# Fitting a nanobody to the penicillinase repressor

A protein surface that mixes charged and nonpolar side chains poses a chemical dilemma. Covering the nonpolar groups is generally favourable, but it can also strip water from neighbouring charges, which then need new partners. The penicillinase repressor of Bacillota presented such a site, with aromatic and aliphatic residues set among acidic and basic ones, mostly on strands and loops.

Target sequence: MNKTENITDSEIIVMKVIWKKERCTAAKIIAEVSKNSDWHFRTIKTLLRNLVKKEVVGYDIDEHDSRIYHYFPLISEEDYLRQERENFTDLYYDGNVGAVVAGFLKDTKLSKYELQDLKRILNNCLGGEKSKNE

Starting nanobody: EVQLVESGGGLVQPGRSLTLSCAASGFTVSSAIMGWYRQAPGKQRELVAAIGRTGAYYADSVKGRFTISRDNAKNSIYLQMNSLRPEDTALYYCARRVGGGGGDGESYWGQGTQVTVSS

The predicted pose of the binder on its target:
Amino acid sequence: MNKTENITDSEIIVMKVIWKKERCTAAKIIAEVSKNSDWHFRTIKTLLRNLVKKEVVGYDIDEHDSRIYHYFPLISEEDYLRQERENFTDLYYDGNVGAVVAGFLKDTKLSKYELQDLKRILNNCLGGEKSKNE
Amino acid sequence: EVQLVESGGGLVQPGRSLTLSCAASGFTVSSAIMGWYRQAPGKQRELVAAIGRTGAYYADSVKGRFTISRDNAKNSIYLQMNSLRPEDTALYYCARRVGGGGGDGESYWGQGTQVTVSS
């Protein structure tokens, strides 16, 4: 069974609003997307329709007005991002997670706080593996 | 003909668990967007969890406590409800959603199964 169809760069902007709101109308989605984009509302509606066709967004019809749809996500942001990380790692790094992490560290200047957080995360992973001995 | 039959509701004490079942006929659950909804007295019907081809969604009020699943061999969906609270008291409905249909409006609902969480 195929993994989730790719959400395009434009569609992810709409999808992030839906993940944040969890349940919202097209009007609310358009208002939120328009805060940071110059897109015409028809473009936003097309992107929303595409997300529905990809089955990453579902909708309910309003109880009182059948022309009002309430959209909700069909995959969590966490699950989608995990799938995207796996796809990226598999396609470009042959499944080598360490190589992906190393690549990011080489190319990205991290603040002291970010480095301390990364060290803490790595230490927890190493401690966790020792705890799962055998 | 499409039919959805919910079962598994009942009266339980807070902190306990229940599993709701929804047997479907007239279509294949694996090819549909399915959901669990609930309606408490005096409130609007609300989405609790949904499952599609690519994954599942949960309302914030139940995330971490409820799990939706699908058994294609039995053509059924389930809602595992753990750590139940009095505010989970509601009539729970299984539904087939028209999520990919672009608003043709055909949704199918079961009759509902009552869950009451009370000490």

Residues are numbered sequentially along each chain rather than by an antibody scheme, and CDR1, CDR2 and CDR3 are the nanobody's variable loops. All structures and binding changes described here were computed, not observed in experiments.

## Round 1: Thr54Leu

The CDR2 mutation Thr54Leu came out far ahead of the starting design in the prediction. The original nanobody could not be placed reliably on the repressor, whereas the mutant settled with Leu54 against the target's Asn2 and Thr4, near the amino terminus.

Leucine is longer and more hydrophobic than threonine, and may have given the loop a better surface to rest against the target. Without a dependable starting pose, that explanation remained tentative. The mutant became the running best.

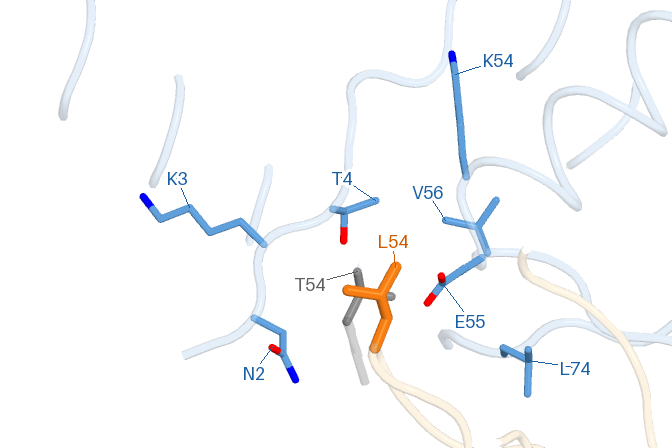
Thr54Leu, with the old side chain in gray, the new one in orange and target residues, including Asn2, Thr4 and Glu55, in blue. The close-ups each come from a single predicted structure, whose polar contacts are dashed; only those that persist from model to model count as bonds in the text.

## Round 2: Ile33Asn + Gly100Ala

With Ile33Asn in CDR1 and Gly100Ala in CDR3, the modelled interface deteriorated. Binder Ile33 had lain against target Leu74, which asparagine only grazed. Gly100 had brushed target Val52, Val57 and Tyr59, and alanine kept faint contact with Val52 and Tyr59. A hydrogen bond from the backbone of binder Arg53 to target Asn2 also disappeared.

Replacing leucine's hydrocarbon partner with a polar amide was a plausible cost, although this round could not separate the mutations. Neither was kept.

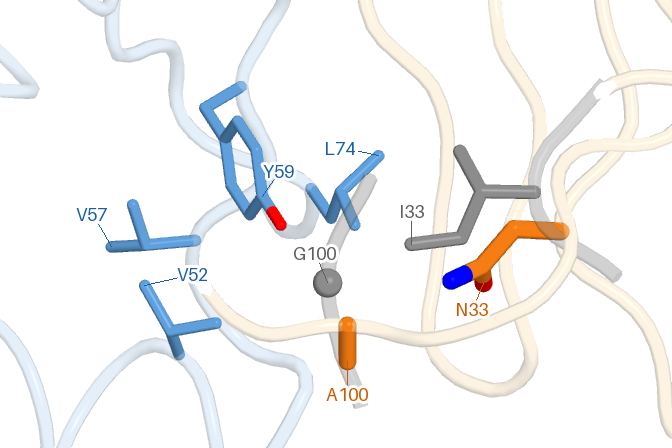
Ile33Asn + Gly100Ala, with target Val52, Val57, Tyr59 and Leu74.

## Round 3: Val98Pro + Gly101Pro

The CDR3 pair Val98Pro + Gly101Pro was predicted to be damaging. Binder Val98 had rested on target Asp60 and Phe72, while Gly101 had shared a main-chain hydrogen bond with target Val52. Neither proline held a lasting contact. Hydrogen bonds from binder Gln44 to target His64 and from the binder's Arg53 backbone to target Asn2 were lost too.

Proline restricts backbone rotation and lacks an amide hydrogen, so two close together may have bent the loop away from its partners. The pair was discarded.

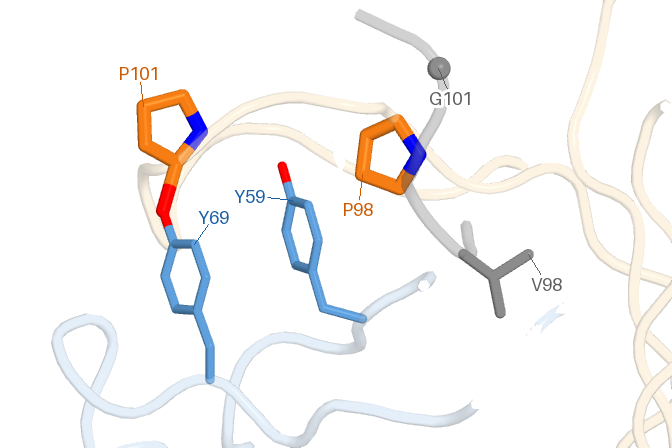
Val98Pro + Gly101Pro near target Tyr59 and Tyr69, with the old binder laid onto the new pose.

## Round 4: Gly101Pro

On its own, Gly101Pro was predicted to be tolerated, with no clear gain. The main-chain hydrogen bond to target Val52 gave way to contact between the proline and target Arg49, which perhaps compensated. The preceding setback therefore seemed to involve Val98Pro, either alone or through the pairing. The running best kept Gly101.

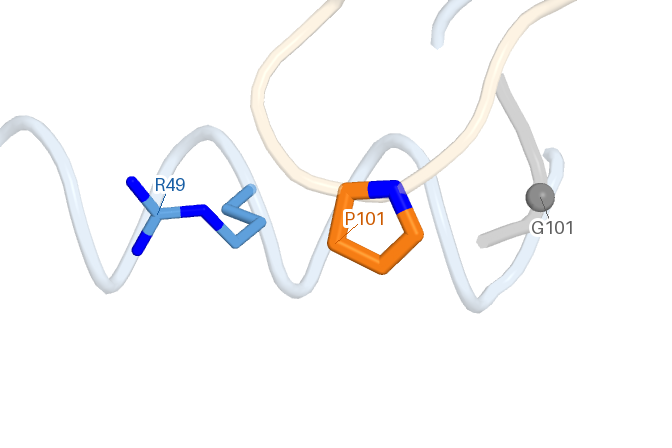
Gly101Pro beside target Arg49, with the old binder superimposed on the new pose.

## Round 5: Arg53His

Arg53His, in CDR2, came out behind in the prediction. Arginine had formed a salt bridge with target Glu55, lain against both Glu55 and Asn2, and hydrogen-bonded to Asn2 through its backbone. Histidine touched and hydrogen-bonded to Glu55 alone. Elsewhere, binder Arg97 gained packing against target Asp60.

Histidine is shorter and mostly uncharged at neutral pH, so the loss of reach or of positive charge beside the glutamate probably mattered. Arg53 stayed.

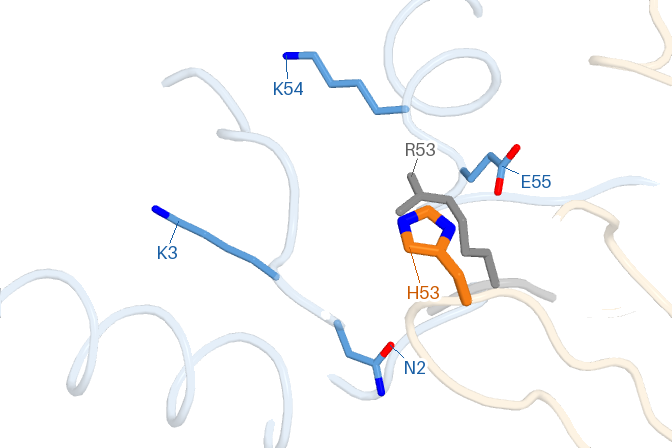
Arg53His, with target Asn2, Lys3, Lys54 and Glu55.

## Round 6: Arg97Leu

With the CDR3 mutation Arg97Leu, the modelled interface improved. Arginine had made a salt bridge to target Asp60 and a hydrogen bond to the backbone of Ile61, whereas leucine lay against target Phe72. Binder Leu47 also gained contact with target Arg23, and binder Val98 with target Tyr59, while the hydrogen bond from binder Gln44 to target His64 was lost.

A surface salt bridge often yields little net benefit because both charges must shed some water. Covering an aromatic ring with leucine was apparently worth more here. Arg97Leu joined Thr54Leu in the running best.

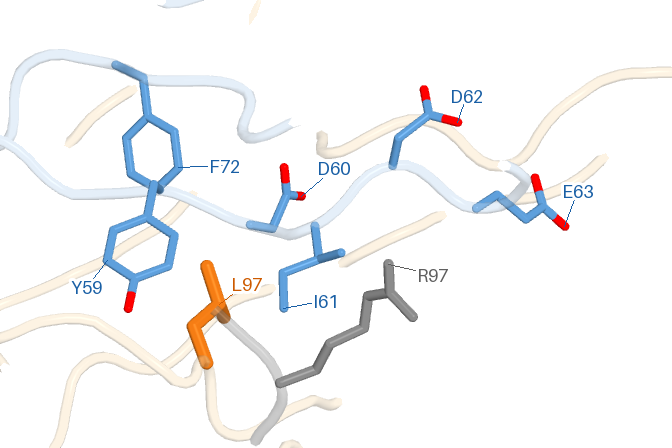
Arg97Leu, with target residues including Tyr59, Asp60, Ile61 and Phe72.

## Round 7: Ile33Tyr

The Ile33Tyr mutant was predicted to bind more weakly than the running best. Tyrosine preserved the CDR1 contact with target Leu74 and reached Glu55 as well, but binder Leu47 parted from target Arg23.

Touching more of the target locally thus brought no benefit. Taken with round 2, the result suggested that this position suited a moderately sized aliphatic group better than an amide or a bulky phenol. Ile33 was retained.

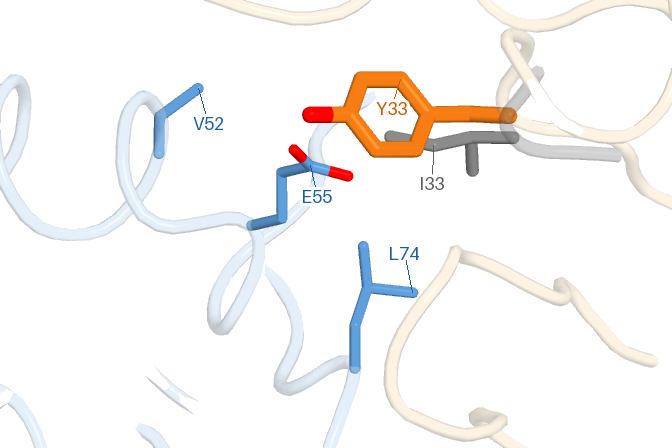
Ile33Tyr, with target Val52, Glu55 and Leu74.

## Round 8: Gly55Ser + Tyr58Leu

Together, the CDR2 mutations Gly55Ser + Tyr58Leu fell behind in the prediction. Binder Gly55 had paired backbone to backbone with target Leu74. Serine made its own hydrogen bond to that backbone and pressed against target Ile75. Binder Tyr58 had only skimmed target Glu22, and leucine found no consistent partner.

The nanobody shifted. Its Tyr57 left target Phe72 for Leu74 and Ser76 and gained a hydrogen bond to Glu22. Binder Leu47 lost target Arg23, and binder Lys63 lost its salt bridge to Glu22. Crowding at position 55 could have caused the movement, though a contribution from Tyr58Leu could not be excluded. Both mutations were dropped.

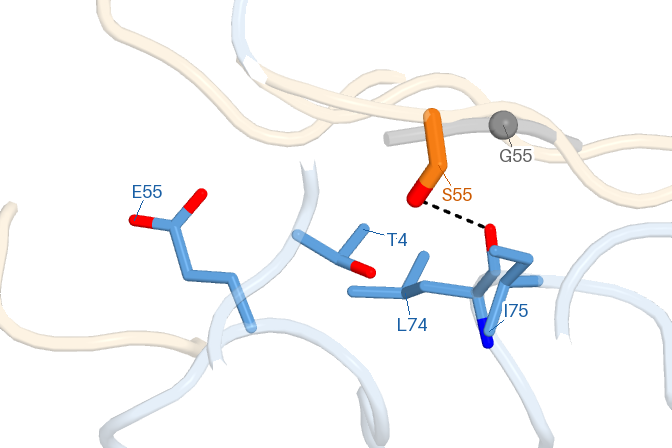
Gly55Ser, with target Thr4, Glu55, Leu74 and Ile75.

## Round 9: Leu54Tyr

Leu54Tyr left the prediction essentially unchanged. In the running best, binder Leu54 contacted target Asn2, Thr4 and Glu55. Tyrosine kept these and added Lys3. The amino-terminal region seemed to have room for an aromatic ring without rewarding it, and leucine remained.

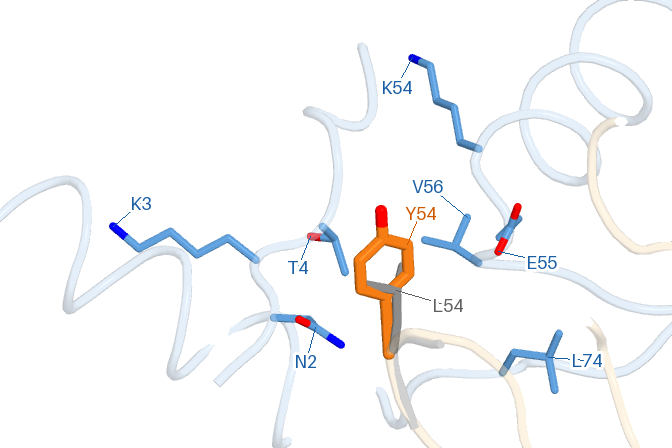
Leu54Tyr, with target residues including Asn2, Lys3, Thr4 and Glu55.

## Round 10: Tyr57Trp

Tyr57Trp, in CDR2, came out level with the running best in the prediction. Tyrosine had lain across target Glu22, Phe72 and Pro73. Tryptophan covered Arg23, Phe72 and Pro73 and hydrogen-bonded to both the side chain and backbone of Glu22.

Binder Gln44 regained its bond to target His64, and binder Asp60 no longer sat near the like charge of Glu22, but binder Leu47 lost target Arg23. These mostly attractive changes did not explain the lack of improvement. The mutation was not adopted.

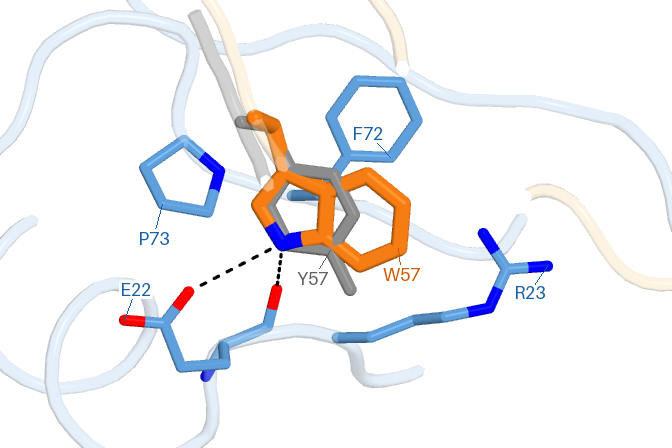
Tyr57Trp, with target Glu22, Arg23, Phe72 and Pro73.

## Round 11: Leu54His

The mutation Leu54His was predicted to be neutral. Histidine kept leucine's contact with target Glu55, exchanged Asn2 and Thr4 for Val56 and Ile75, and hydrogen-bonded to the backbone of target Lys54.

Leucine, tyrosine and histidine had now served about equally well, so hydrophobicity alone was an unlikely explanation for round 1. All are larger than threonine and lack its branch at the beta carbon, and either feature might have mattered. Leu54 stayed.

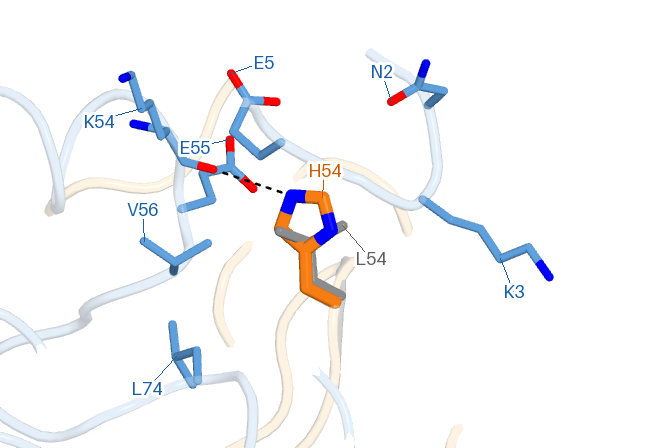
Leu54His, with target residues including Asn2, Lys54, Glu55 and Val56.

## Round 12: Gly100Ala

With Gly100Ala alone, the modelled interface neither improved nor deteriorated. Glycine's glancing contacts with target Val52 and Tyr59 became firmer packing on Val52, so there appeared to be space for a methyl group. This pointed to Ile33Asn as the likelier liability in round 2, although the binder had since acquired Leu97. Gly100 was kept.

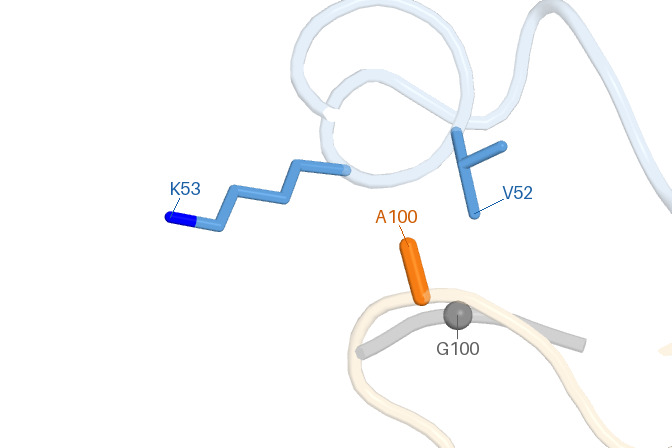
Gly100Ala, with target Val52 and Lys53.

## Round 13: Gly55Ile

Gly55Ile was predicted to be severely damaging and was rejected. Isoleucine met target Ile75, but the main-chain hydrogen bond with Leu74 vanished and the nanobody moved. Binder Tyr57 gained target Leu74, while binder Leu47, Ala50 and Leu54 lost target Arg23, Phe72 and Thr4, respectively.

Both designs with a side chain at position 55 had shifted. Glycine probably allowed a close approach, or a backbone conformation, that larger residues could not accommodate.

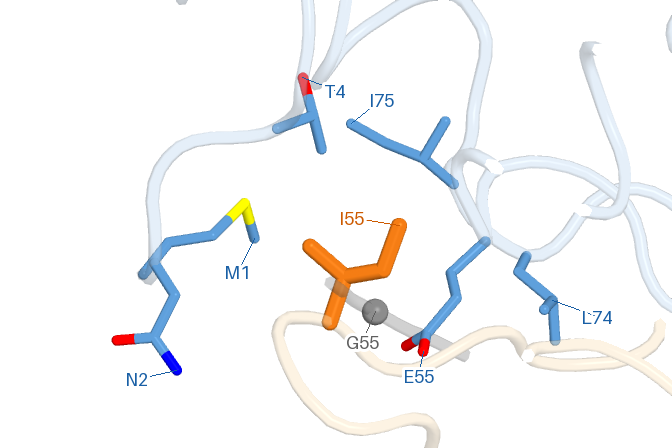
Gly55Ile, with target residues including Thr4, Glu55, Leu74 and Ile75.

## Round 14: Arg53Lys

The Arg53Lys mutant was predicted to bind about as tightly as the running best. Arginine's salt bridge to target Glu55 and hydrogen bond to the Lys3 backbone were replaced by packing against Glu55 and a bond from the binder's backbone to target Asn2. Binder Gln44 again bonded to target His64.

Since lysine was tolerated and histidine was not, a long, positive side chain seemed more important than a particular salt bridge. The running best retained arginine.

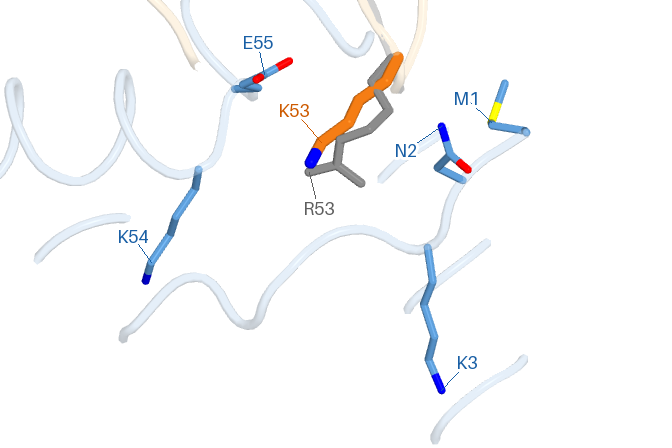
Arg53Lys, with target residues including Asn2, Lys3 and Glu55.

## Round 15: Tyr57Ser

Tyr57Ser made no appreciable difference to the prediction. Serine gave up packing on target Glu22 and Phe72 but stayed against Pro73 and hydrogen-bonded to its backbone. Binder Asp60 gained contact with target Glu22, including a hydrogen bond from its own backbone.

The main-chain bond between binder Gly55 and target Leu74 disappeared without a net penalty, suggesting that glycine's value lay more in its shape than in that bond. Tyr57 remained, though its ring appeared dispensable.

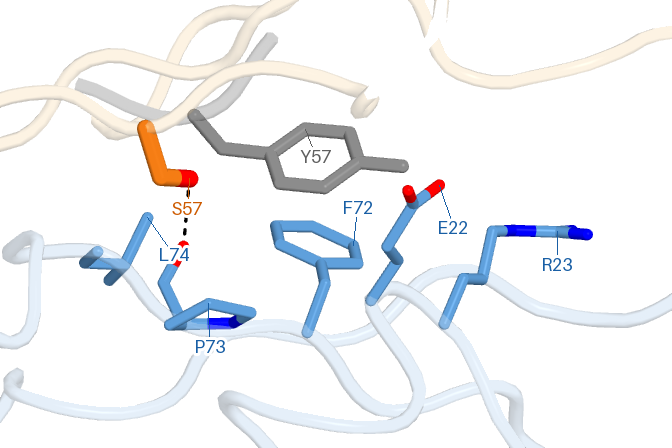
Tyr57Ser, with target residues including Glu22, Phe72, Pro73 and Leu74.

## Round 16: Val98Pro + Glu106Lys

The CDR3 pair Val98Pro + Glu106Lys was predicted to be advantageous and entered the running best. Proline preserved valine's contact with target Tyr59 and added Ile61. Binder position 106 had no persistent target contact as either glutamate or lysine.

Unlike in round 3, Pro98 had Leu97 beside it and a flexible Gly101 further along, which may have let it fit. The charge reversal might also have altered the loop or its longer-range electrostatics, so neither mutation could be credited alone.

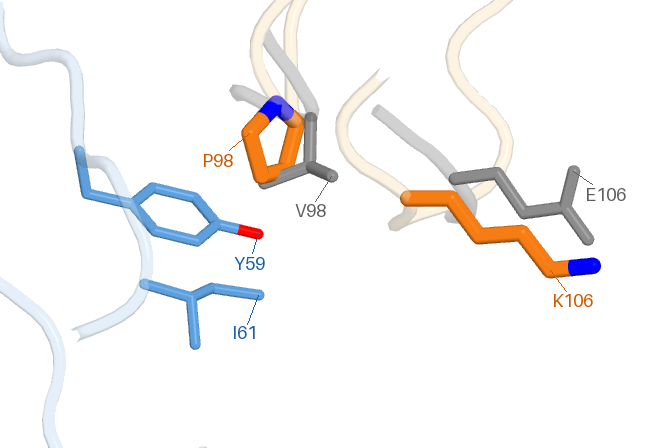
Val98Pro + Glu106Lys, with target Tyr59 and Ile61.

## What this target wants from a binder

The best design overall carried Thr54Leu + Arg97Leu + Val98Pro + Glu106Lys. It came out far ahead of the start in the prediction, with a confidently modelled interface.

Final nanobody: EVQLVESGGGLVQPGRSLTLSCAASGFTVSSAIMGWYRQAPGKQRELVAAIGRLGAYYADSVKGRFTISRDNAKNSIYLQMNSLRPEDTALYYCARLPGGGGGDGKSYWGQGTQVTVSS

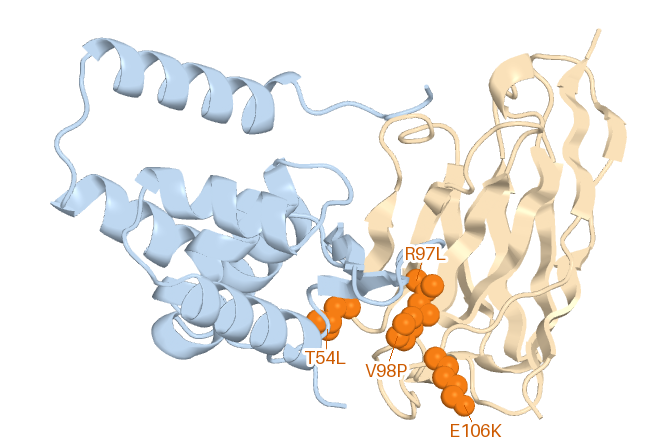
The final complex, with the target in pale blue, the binder in pale orange and side chains that differ from the start as orange spheres.

The predictions favoured nonpolar cover for the target's hydrophobic residues. Binder Leu47, Ala50, Tyr57 and Leu97 gathered around target Phe72, with leucine preferred to arginine at 97. Binder Ile33 met target Leu74, and Pro98, favoured in company with Lys106, met target Tyr59 and Ile61. From the framework, Tyr37 hydrogen-bonded to target Asp60 and Arg45 rested on target Glu63, although neither was varied.

In CDR2, the predictions favoured a long, positive residue at 53 near target Glu55, a residue larger than threonine at 54, and glycine at 55, which joined Ala56 in backbone pairing with target Leu74. Position 57 accepted both small and large side chains. The changes to avoid, as modelled, were bulk at 55 above all, histidine at 53, tyrosine and probably asparagine at 33, and prolines at 98 and 101 together.